Scientist: The target is a DUF5615 domain-containing protein from Deinococcus: MNPHGYLLDENLSPRLRLGFAEEWRVVHARELGDQPTDLALWEYARAERLVLVTKDADFTDMALLQGHPPPWVVRLHCGNLRARDMRLFLEAHWQTVEARLPECGVINVYPDRVEGLILAAGP

The starting design is a 69-residue minibinder: RRYMIILRIFEGGRSIELFPIYVEKDGDRVKVRVYREGSDEEEELDLSEEEFLEFMRRLREEAREEASQ

This is the structural model for those sequences.
């Protein structure tokens, strides 16, 4: 089942929405409240069938323990970048990221490569 | 609950797929079975959730280092 959109973690600028195609639903964590917990973000992304975009290892851990999307998790291994450098980082990799959805439940994005984890039903 | 994790690394138009990691969760225990490349033997582990997450971190780091060689 394809994701219905994206959820940006609170540590990411809401202006990153501008880099996504207009047809995508993009939600920012602050739309869910002042300081939503990681669990609240997880549960919202699961229920709404969203790709959670984050820098935080906790969401990839949750995905590995759950063993199936939704949600899907894209983790950015980029450190603290200024807004322009963040947009360039995403532009460099986002076609690869989109090509791996919905197959990969977790996608780790590094400056030099993309790592995908397929979470599939076991025998 | 049983599932598989398959790791793929994408670099420079190439992709590398690592062997599957089979997972069986039973409460807080995580049973992992994995075949390493070049081995006939399955490695079997019975881990806590924390130990499983650490196992996955080490495996992914090792794979990234190998992909960089």
């Amino acid at each position: 089942m394809n994701p219905h959109g994206y959820l940006l973690d609170e540590n990411l600028s809401p202006r990153l929405r501008l880099g996504f195609a207009e047809e995508w639903r993009v939600v920012h964590a602050r739309e869910l409240g002042d300081q939503p917990t990681d669990l609240a973000l997880w549960e919202y992304a699961r229920a709404e069938r969203l790709v959670l975009v984050t820098k935080d290892a906790d969401f990839t851990d949750m995905a590995l323990l759950q063993g199936h999307p939704p949600p899907w998790v894209v983790r950015l291994h980029c450190g603290n970048l200024r807004a322009r450098d963040m947009r360039l980082f995403l532009e460099a990799h986002w076609q690869t990221v989109e090509a791996r959805l919905p197959e990969c439940g977790v996608i780790n994005v590094y400056p030099d490569r993309v790592e995908g984890l397929i979470l599939a039903a076991g025998p | 609950r049983r599932y598989m994790i398959i790791l793929r690394i994408f670099e420079g138009g190439r992709s590398i797929e690592l062997f599957p990691i089979y997972v069986e969760k039973d409460g807080d225990r995580v049973k992992v079975r994995v075949y390493r490349e070049g081995s006939d033997e399955e490695e079997e582990l019975d881990l806590s959730e924390e130990e499983f997450l650490e196992f996955m971190r080490r495996l992914r780091e090792e794979a990234r280092e190998e992909a960089s060689q």

Where do they meet?

Colleague: The binder's first strand pairs, backbone to backbone, with the target's V114 to G122. The binder's helix covers target L64 and L65 and reaches target Y110, R113 and E115. Every effect described here comes from scoring a predicted structure, with nothing measured. Each design is compared with the template, the best one so far.

Scientist: What happens with I6L, L7F and R8H, in the first strand?

Colleague: Predicted binding is reduced. L6 still rests on target I118, but F7 loses target E115, and H8 lacks arginine's salt bridge to target E103. The backbone pairing holds, so side-chain fit is the likely cause.

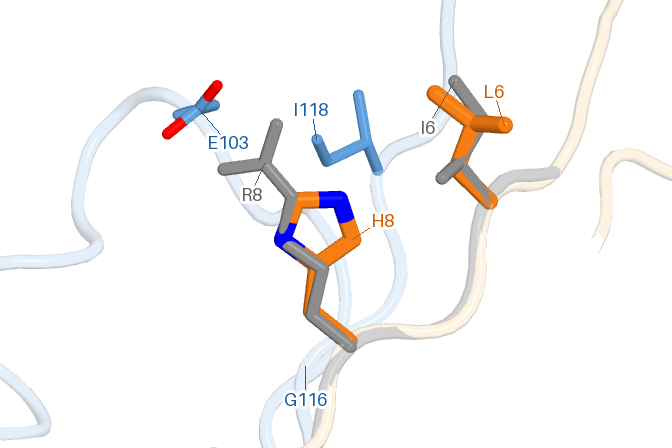
R8H and I6L by target E103, G116 and I118, with old side chains gray, new ones orange and target residues blue. Only one of the repeated predictions is pictured each time, with dashes for its possible hydrogen bonds; the text goes by what most predictions agree on, which may be fewer bonds.

Scientist: And R1Y, I5L and L7K?

Colleague: That design scores far below the template. Y1 finds no steady partner, L5 leaves target L117 and L119 for I118, and K7 trades packing on target E115 and L117 for a salt bridge with E103. The binder shifts, perhaps because lysine is unsuited to a position that packs against leucine.

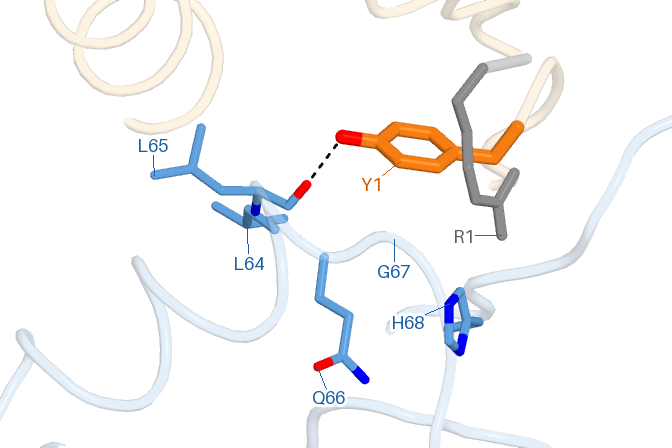
R1Y beside target residues L64 to H68.

Scientist: What about I6V and I9V, with F52D in the helix?

Colleague: Predicted binding falls sharply, and the complex cannot be modelled reliably. The valines are modest trims, whereas D52 puts a charge where phenylalanine covered target L64 and L65. That makes it the main suspect.

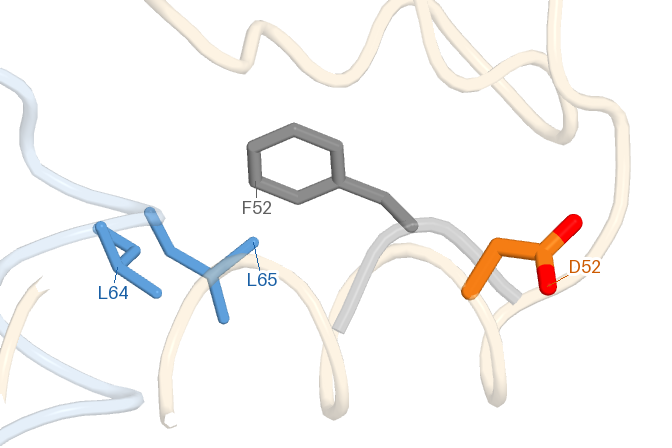
F52D on the template's pose, with target L64 and L65.

Scientist: How do R2Q, R8K and F10V fare?

Colleague: They score level with the template. Q2 keeps the backbone bond to target G122, and K8 keeps the salt bridge to target E103. V10 packs against target T96 instead of R100 and V114, with its backbone still paired.

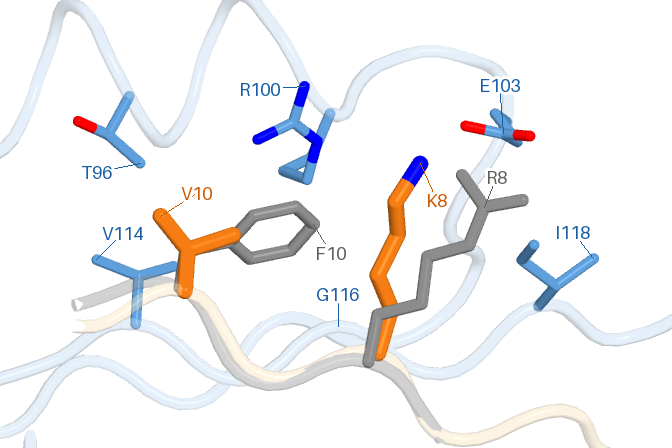
R8K and F10V near target T96, R100, E103 and V114.

Scientist: Suppose the replacements are Y3F, F10L and F52Q?

Colleague: Predicted binding is greatly reduced, with no dependable placement for the binder. Y3 had hydrogen-bonded to target L64's backbone, and F52 had covered target L64 and L65. Since valine is tolerated at 10, I suspect the missing hydroxyl or the polar Q52 more than L10.

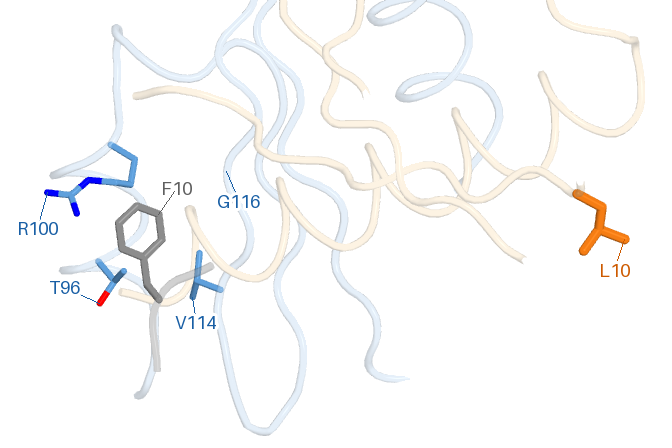
F10L on the template's pose, near target R100 and V114.

Scientist: And R2E, R8Q and F10W?

Colleague: Predicted binding is essentially unchanged. E2 still pairs with target G122 despite the reversed charge. Q8 gives up the bridge to target E103, while the larger W10 extends its packing to target E115 and G116. Those changes may offset each other.

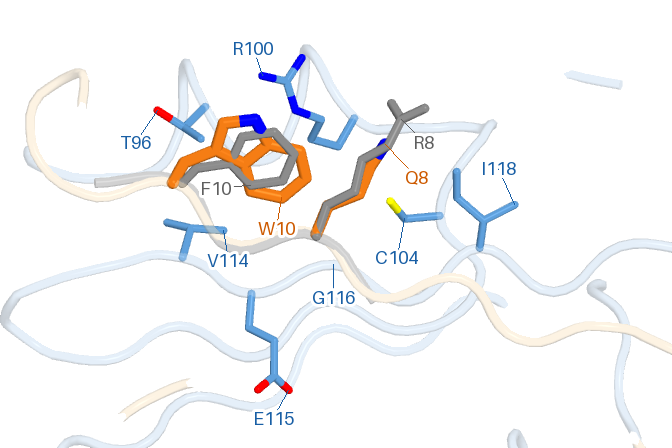
F10W and R8Q near target R100, V114, E115 and G116.

Scientist: What do R1M, I5V and R57M do?

Colleague: The design scores about the same. V5 preserves isoleucine's hydrophobic contacts with target L117 and L119. Binder positions 1 and 57 only graze the target to begin with, so there is little to lose.

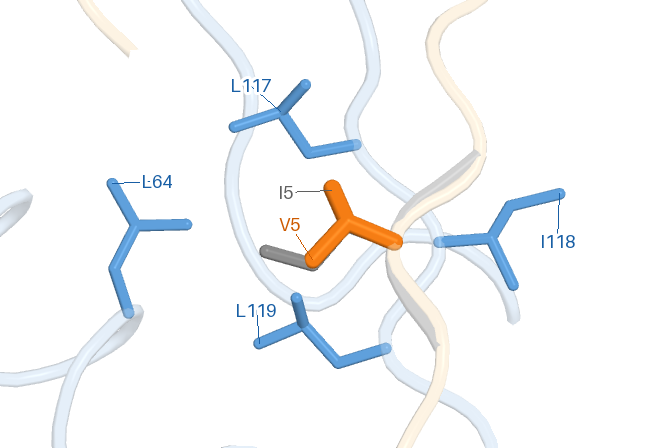
I5V beside target L117 and L119.

Scientist: How about R1Y with F52M and L53S?

Colleague: It scores far below the template. Y1 reaches target H68, but M52 and S53 both lose target L64, and S53 loses L65 too. Binder R60 also drops its hydrogen bond to target Y110. Thinner hydrophobic cover probably unsettles the helix.

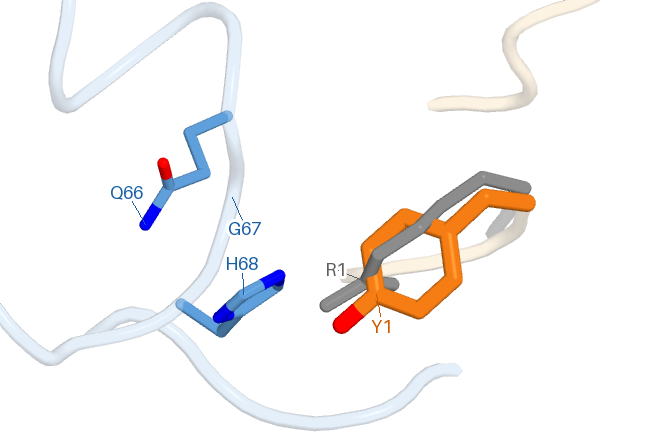
R1Y near target Q66, G67 and H68.

Scientist: And R1Y with M4E and F10L?

Colleague: Predicted binding is reduced. Y1 has no lasting contact, and E4 keeps methionine's contacts with target A120. L10 no longer packs on target V114, but neither did the tolerated valine, so the contacts leave the drop unexplained.

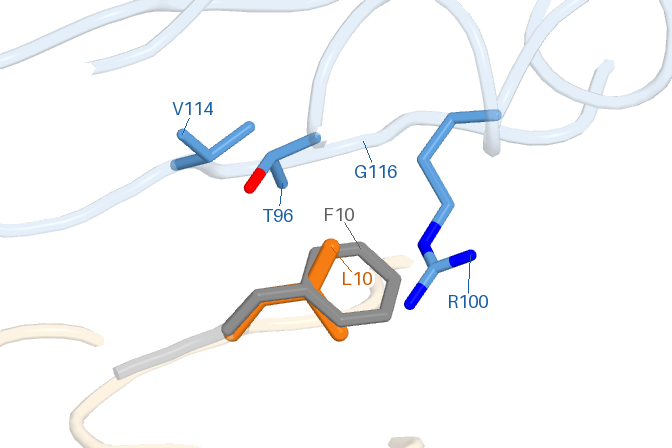
F10L near target T96, R100 and V114.

Scientist: What comes of F10Y, E11Q and S68D?

Colleague: Predicted binding is improved, and this becomes the template. Y10 keeps the ring's packing, adds target T96 and hydrogen-bonds to target R100. Q11 gives up a salt bridge to target R113 but removes a negative charge near target D112. At the helix end, D68 turns serine's hydrogen bond to R113 into a salt bridge, though it too sits near D112. Any of the three could contribute.

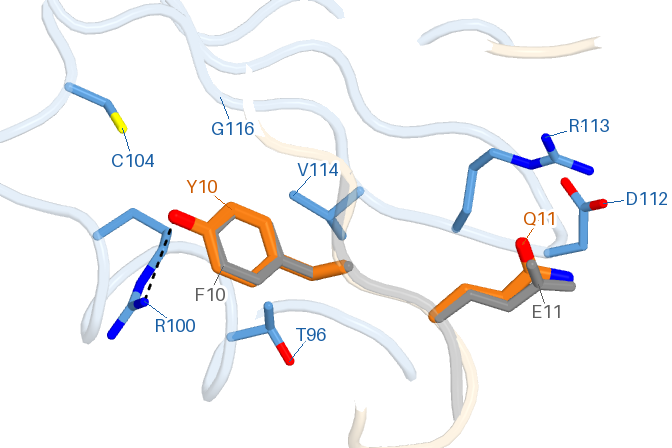
F10Y and E11Q near target T96, R100, D112 and R113.

Scientist: From there, what about R1Y, R8M and Q11N?

Colleague: The design scores below the new template. Y1 swaps a hydrogen bond to target L65's backbone for packing on H68. M8 loses target E103 and I118, and the shorter N11 falls away from target R113. These losses may add up.

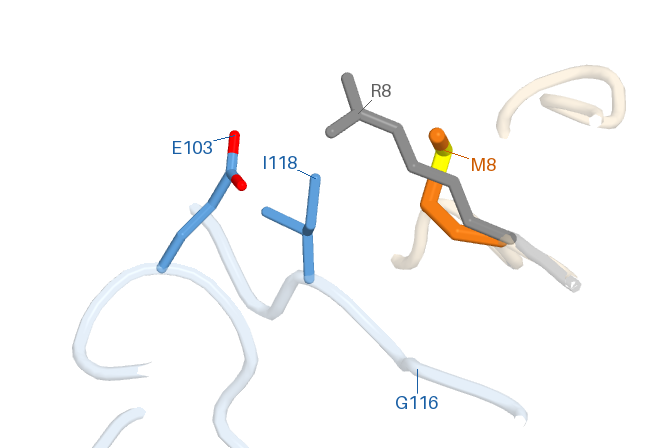
R8M near target E103, G116 and I118.

Scientist: And R1F, Y3D and M4K?

Colleague: Predicted binding drops steeply, and no credible complex emerges. R1 and Y3 had hydrogen-bonded to the backbone of target L65 and L64, while M4 lay on target A120. A short, charged aspartate may replace Y3 poorly, but its effect isn't isolated.

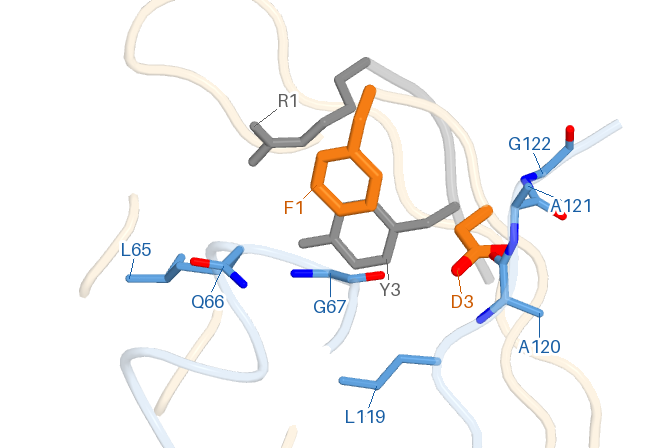
Y3D and R1F on the template's pose, near target L65 to G67.

Scientist: What is the effect of R2K, Y3Q and L7I?

Colleague: Predicted binding holds steady. K2 stays paired with target G122, and I7 keeps target E115 while losing L117. Q3 still lies against target G67 and hydrogen-bonds to the backbone of Q66 instead of L64, so tyrosine is not essential here.

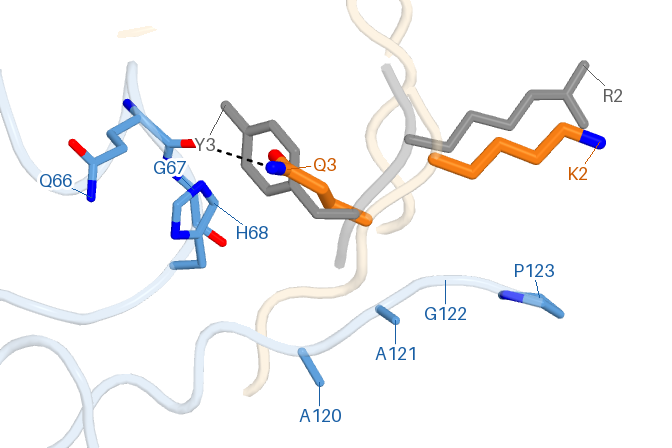
Y3Q and R2K near target Q66, G67 and G122.

Scientist: How do R2L, R8L and L53E compare?

Colleague: They score far below the template. L2 and L8 keep their backbone bonds, though L8 cannot bridge to target E103. E53 loses target L64 and puts a negative charge beside target D61, a plausible double penalty.

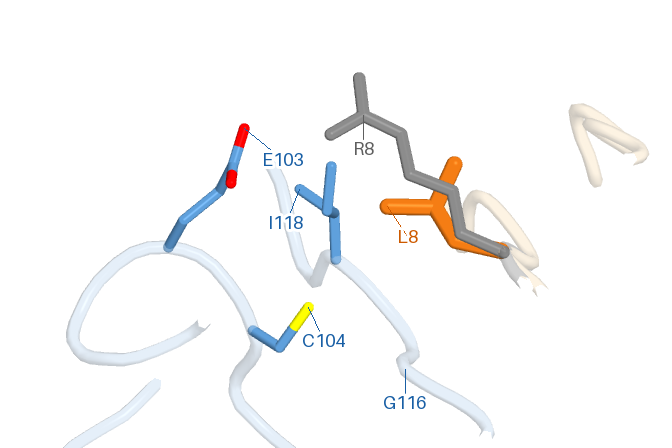
R8L near target E103, G116 and I118.

Scientist: And Y3Q, I9K and R64M?

Colleague: Predicted binding is much reduced. Q3 makes only glancing contact this time, and K9 still packs on target R113. Binder M64 loses arginine's hydrogen bonds and packing with target Y110 and R113. Because Y3Q was tolerated earlier, the other two replacements look more responsible.

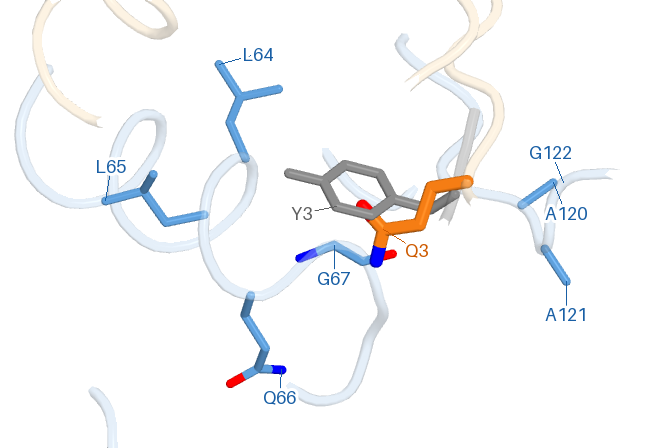
Y3Q near target L64, G67 and A120.

Scientist: What about R1Q, with L18F and P20T in the second strand?

Colleague: This design scores above the template and takes its place. Q1 hydrogen-bonds to the backbone of target Q66 rather than L65, and binder I9 gains packing on target E115. Positions 18 and 20 have no steady target contact before or after. They might help the binder's own sheet, since threonine suits a strand better than proline, but the contacts don't settle it.

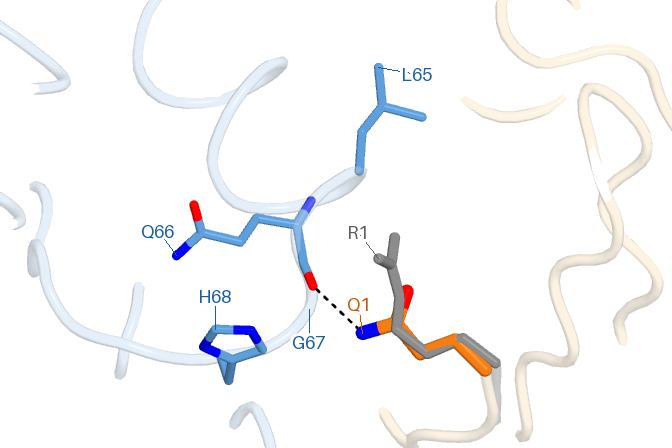
R1Q beside target L65, Q66, G67 and H68.

Scientist: And R8W, E49N and E50R?

Colleague: Predicted binding barely moves. W8 loses the salt bridge to target E103 but spreads over target R100, C104, G116 and I118, which may compensate. N49 touches target L65 as glutamate did, and position 50 stays off the interface.

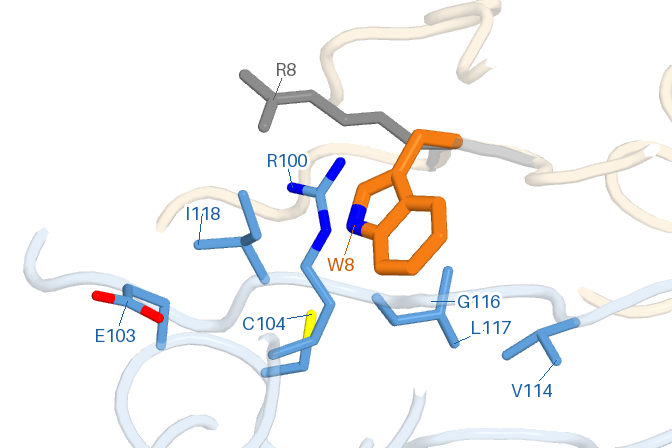
R8W among target R100, E103, C104 and I118.

Scientist: What happens with Y3H, I6S and L53A?

Colleague: The design scores below the template. H3 preserves the hydrogen bond to target L64's backbone. However, S6 stops packing on target I118, and A53 is too short for target L64 and L65. Lost hydrophobic contact is the likeliest explanation.

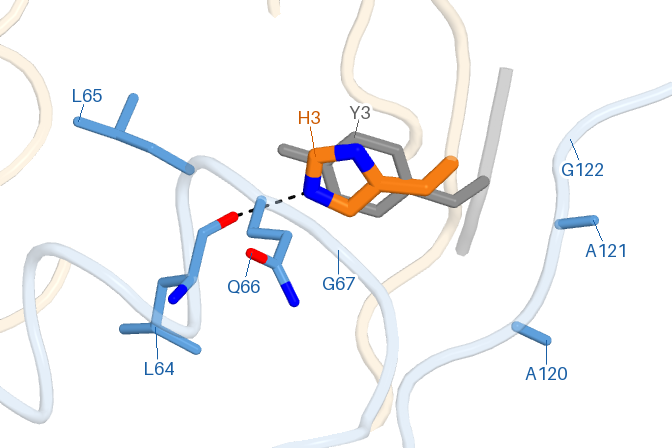
Y3H near target L64, L65 and G67.

Scientist: And Y3M, R60E and A67R?

Colleague: Predicted binding is heavily reduced. M3 keeps target G67 but loses the hydrogen bond to L64. E60 forfeits hydrogen bonds to target N108 and Y110, and faces E115 with a like charge where there was a salt bridge. Binder R67 brings positive charge against target R113. Repulsion probably contributes at both helix positions.

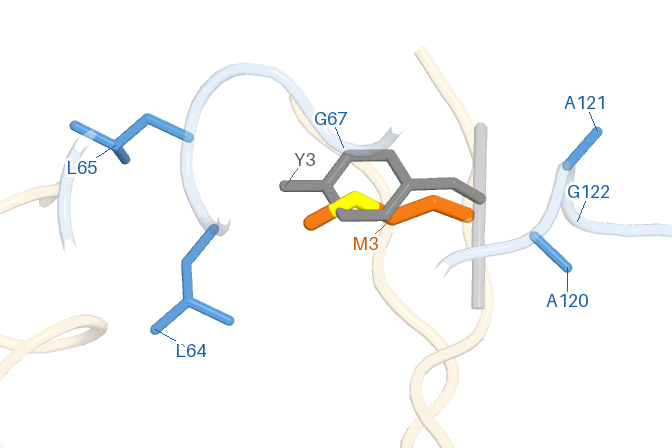
Y3M near target L64, G67 and A120.

Scientist: Which design is best overall?

Colleague: The one carrying R1Q, F10Y, E11Q, L18F, P20T and S68D. It scores above the start, with a confidently predicted interface: QRYMIILRIYQGGRSIEFFTIYVEKDGDRVKVRVYREGSDEEEELDLSEEEFLEFMRRLREEAREEADQ

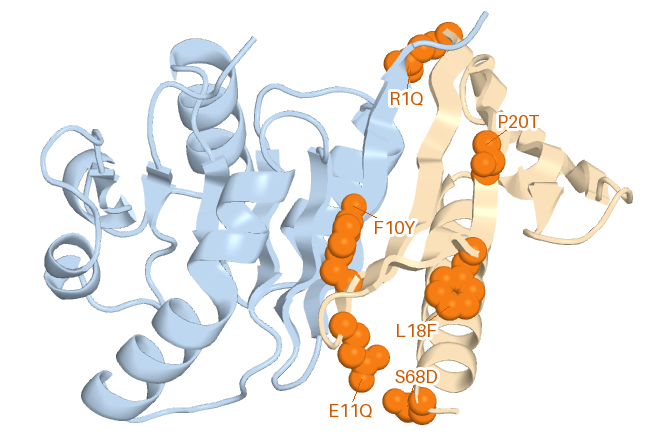
The final complex, target pale blue and binder pale orange, with side chains that differ from the start as orange spheres.

Scientist: So what does this target want from a binder?

Colleague: The predictions favor a strand paired with target V114 to G122, with branched hydrophobic side chains at binder positions 5, 6 and 7 against target L117, I118 and L119. Position 3 suits a side chain that can hydrogen-bond to the backbone around target L64 to Q66. Position 8 does well with either a positive charge for target E103 or a broad ring. The best design has tyrosine at 10, while position 2 works through its backbone and accepts either charge.

On the helix, they favor bulky hydrophobic residues at 52 and 53 over target L64 and L65. They also favor arginines at 60 and 64 by target E115 and Y110, and D68 with Q11 around target R113.

Avoid small or polar residues at 52 and 53, lysine at 7, and acids facing target D61 or E115. Every design changes three positions together, so each preference is an inference.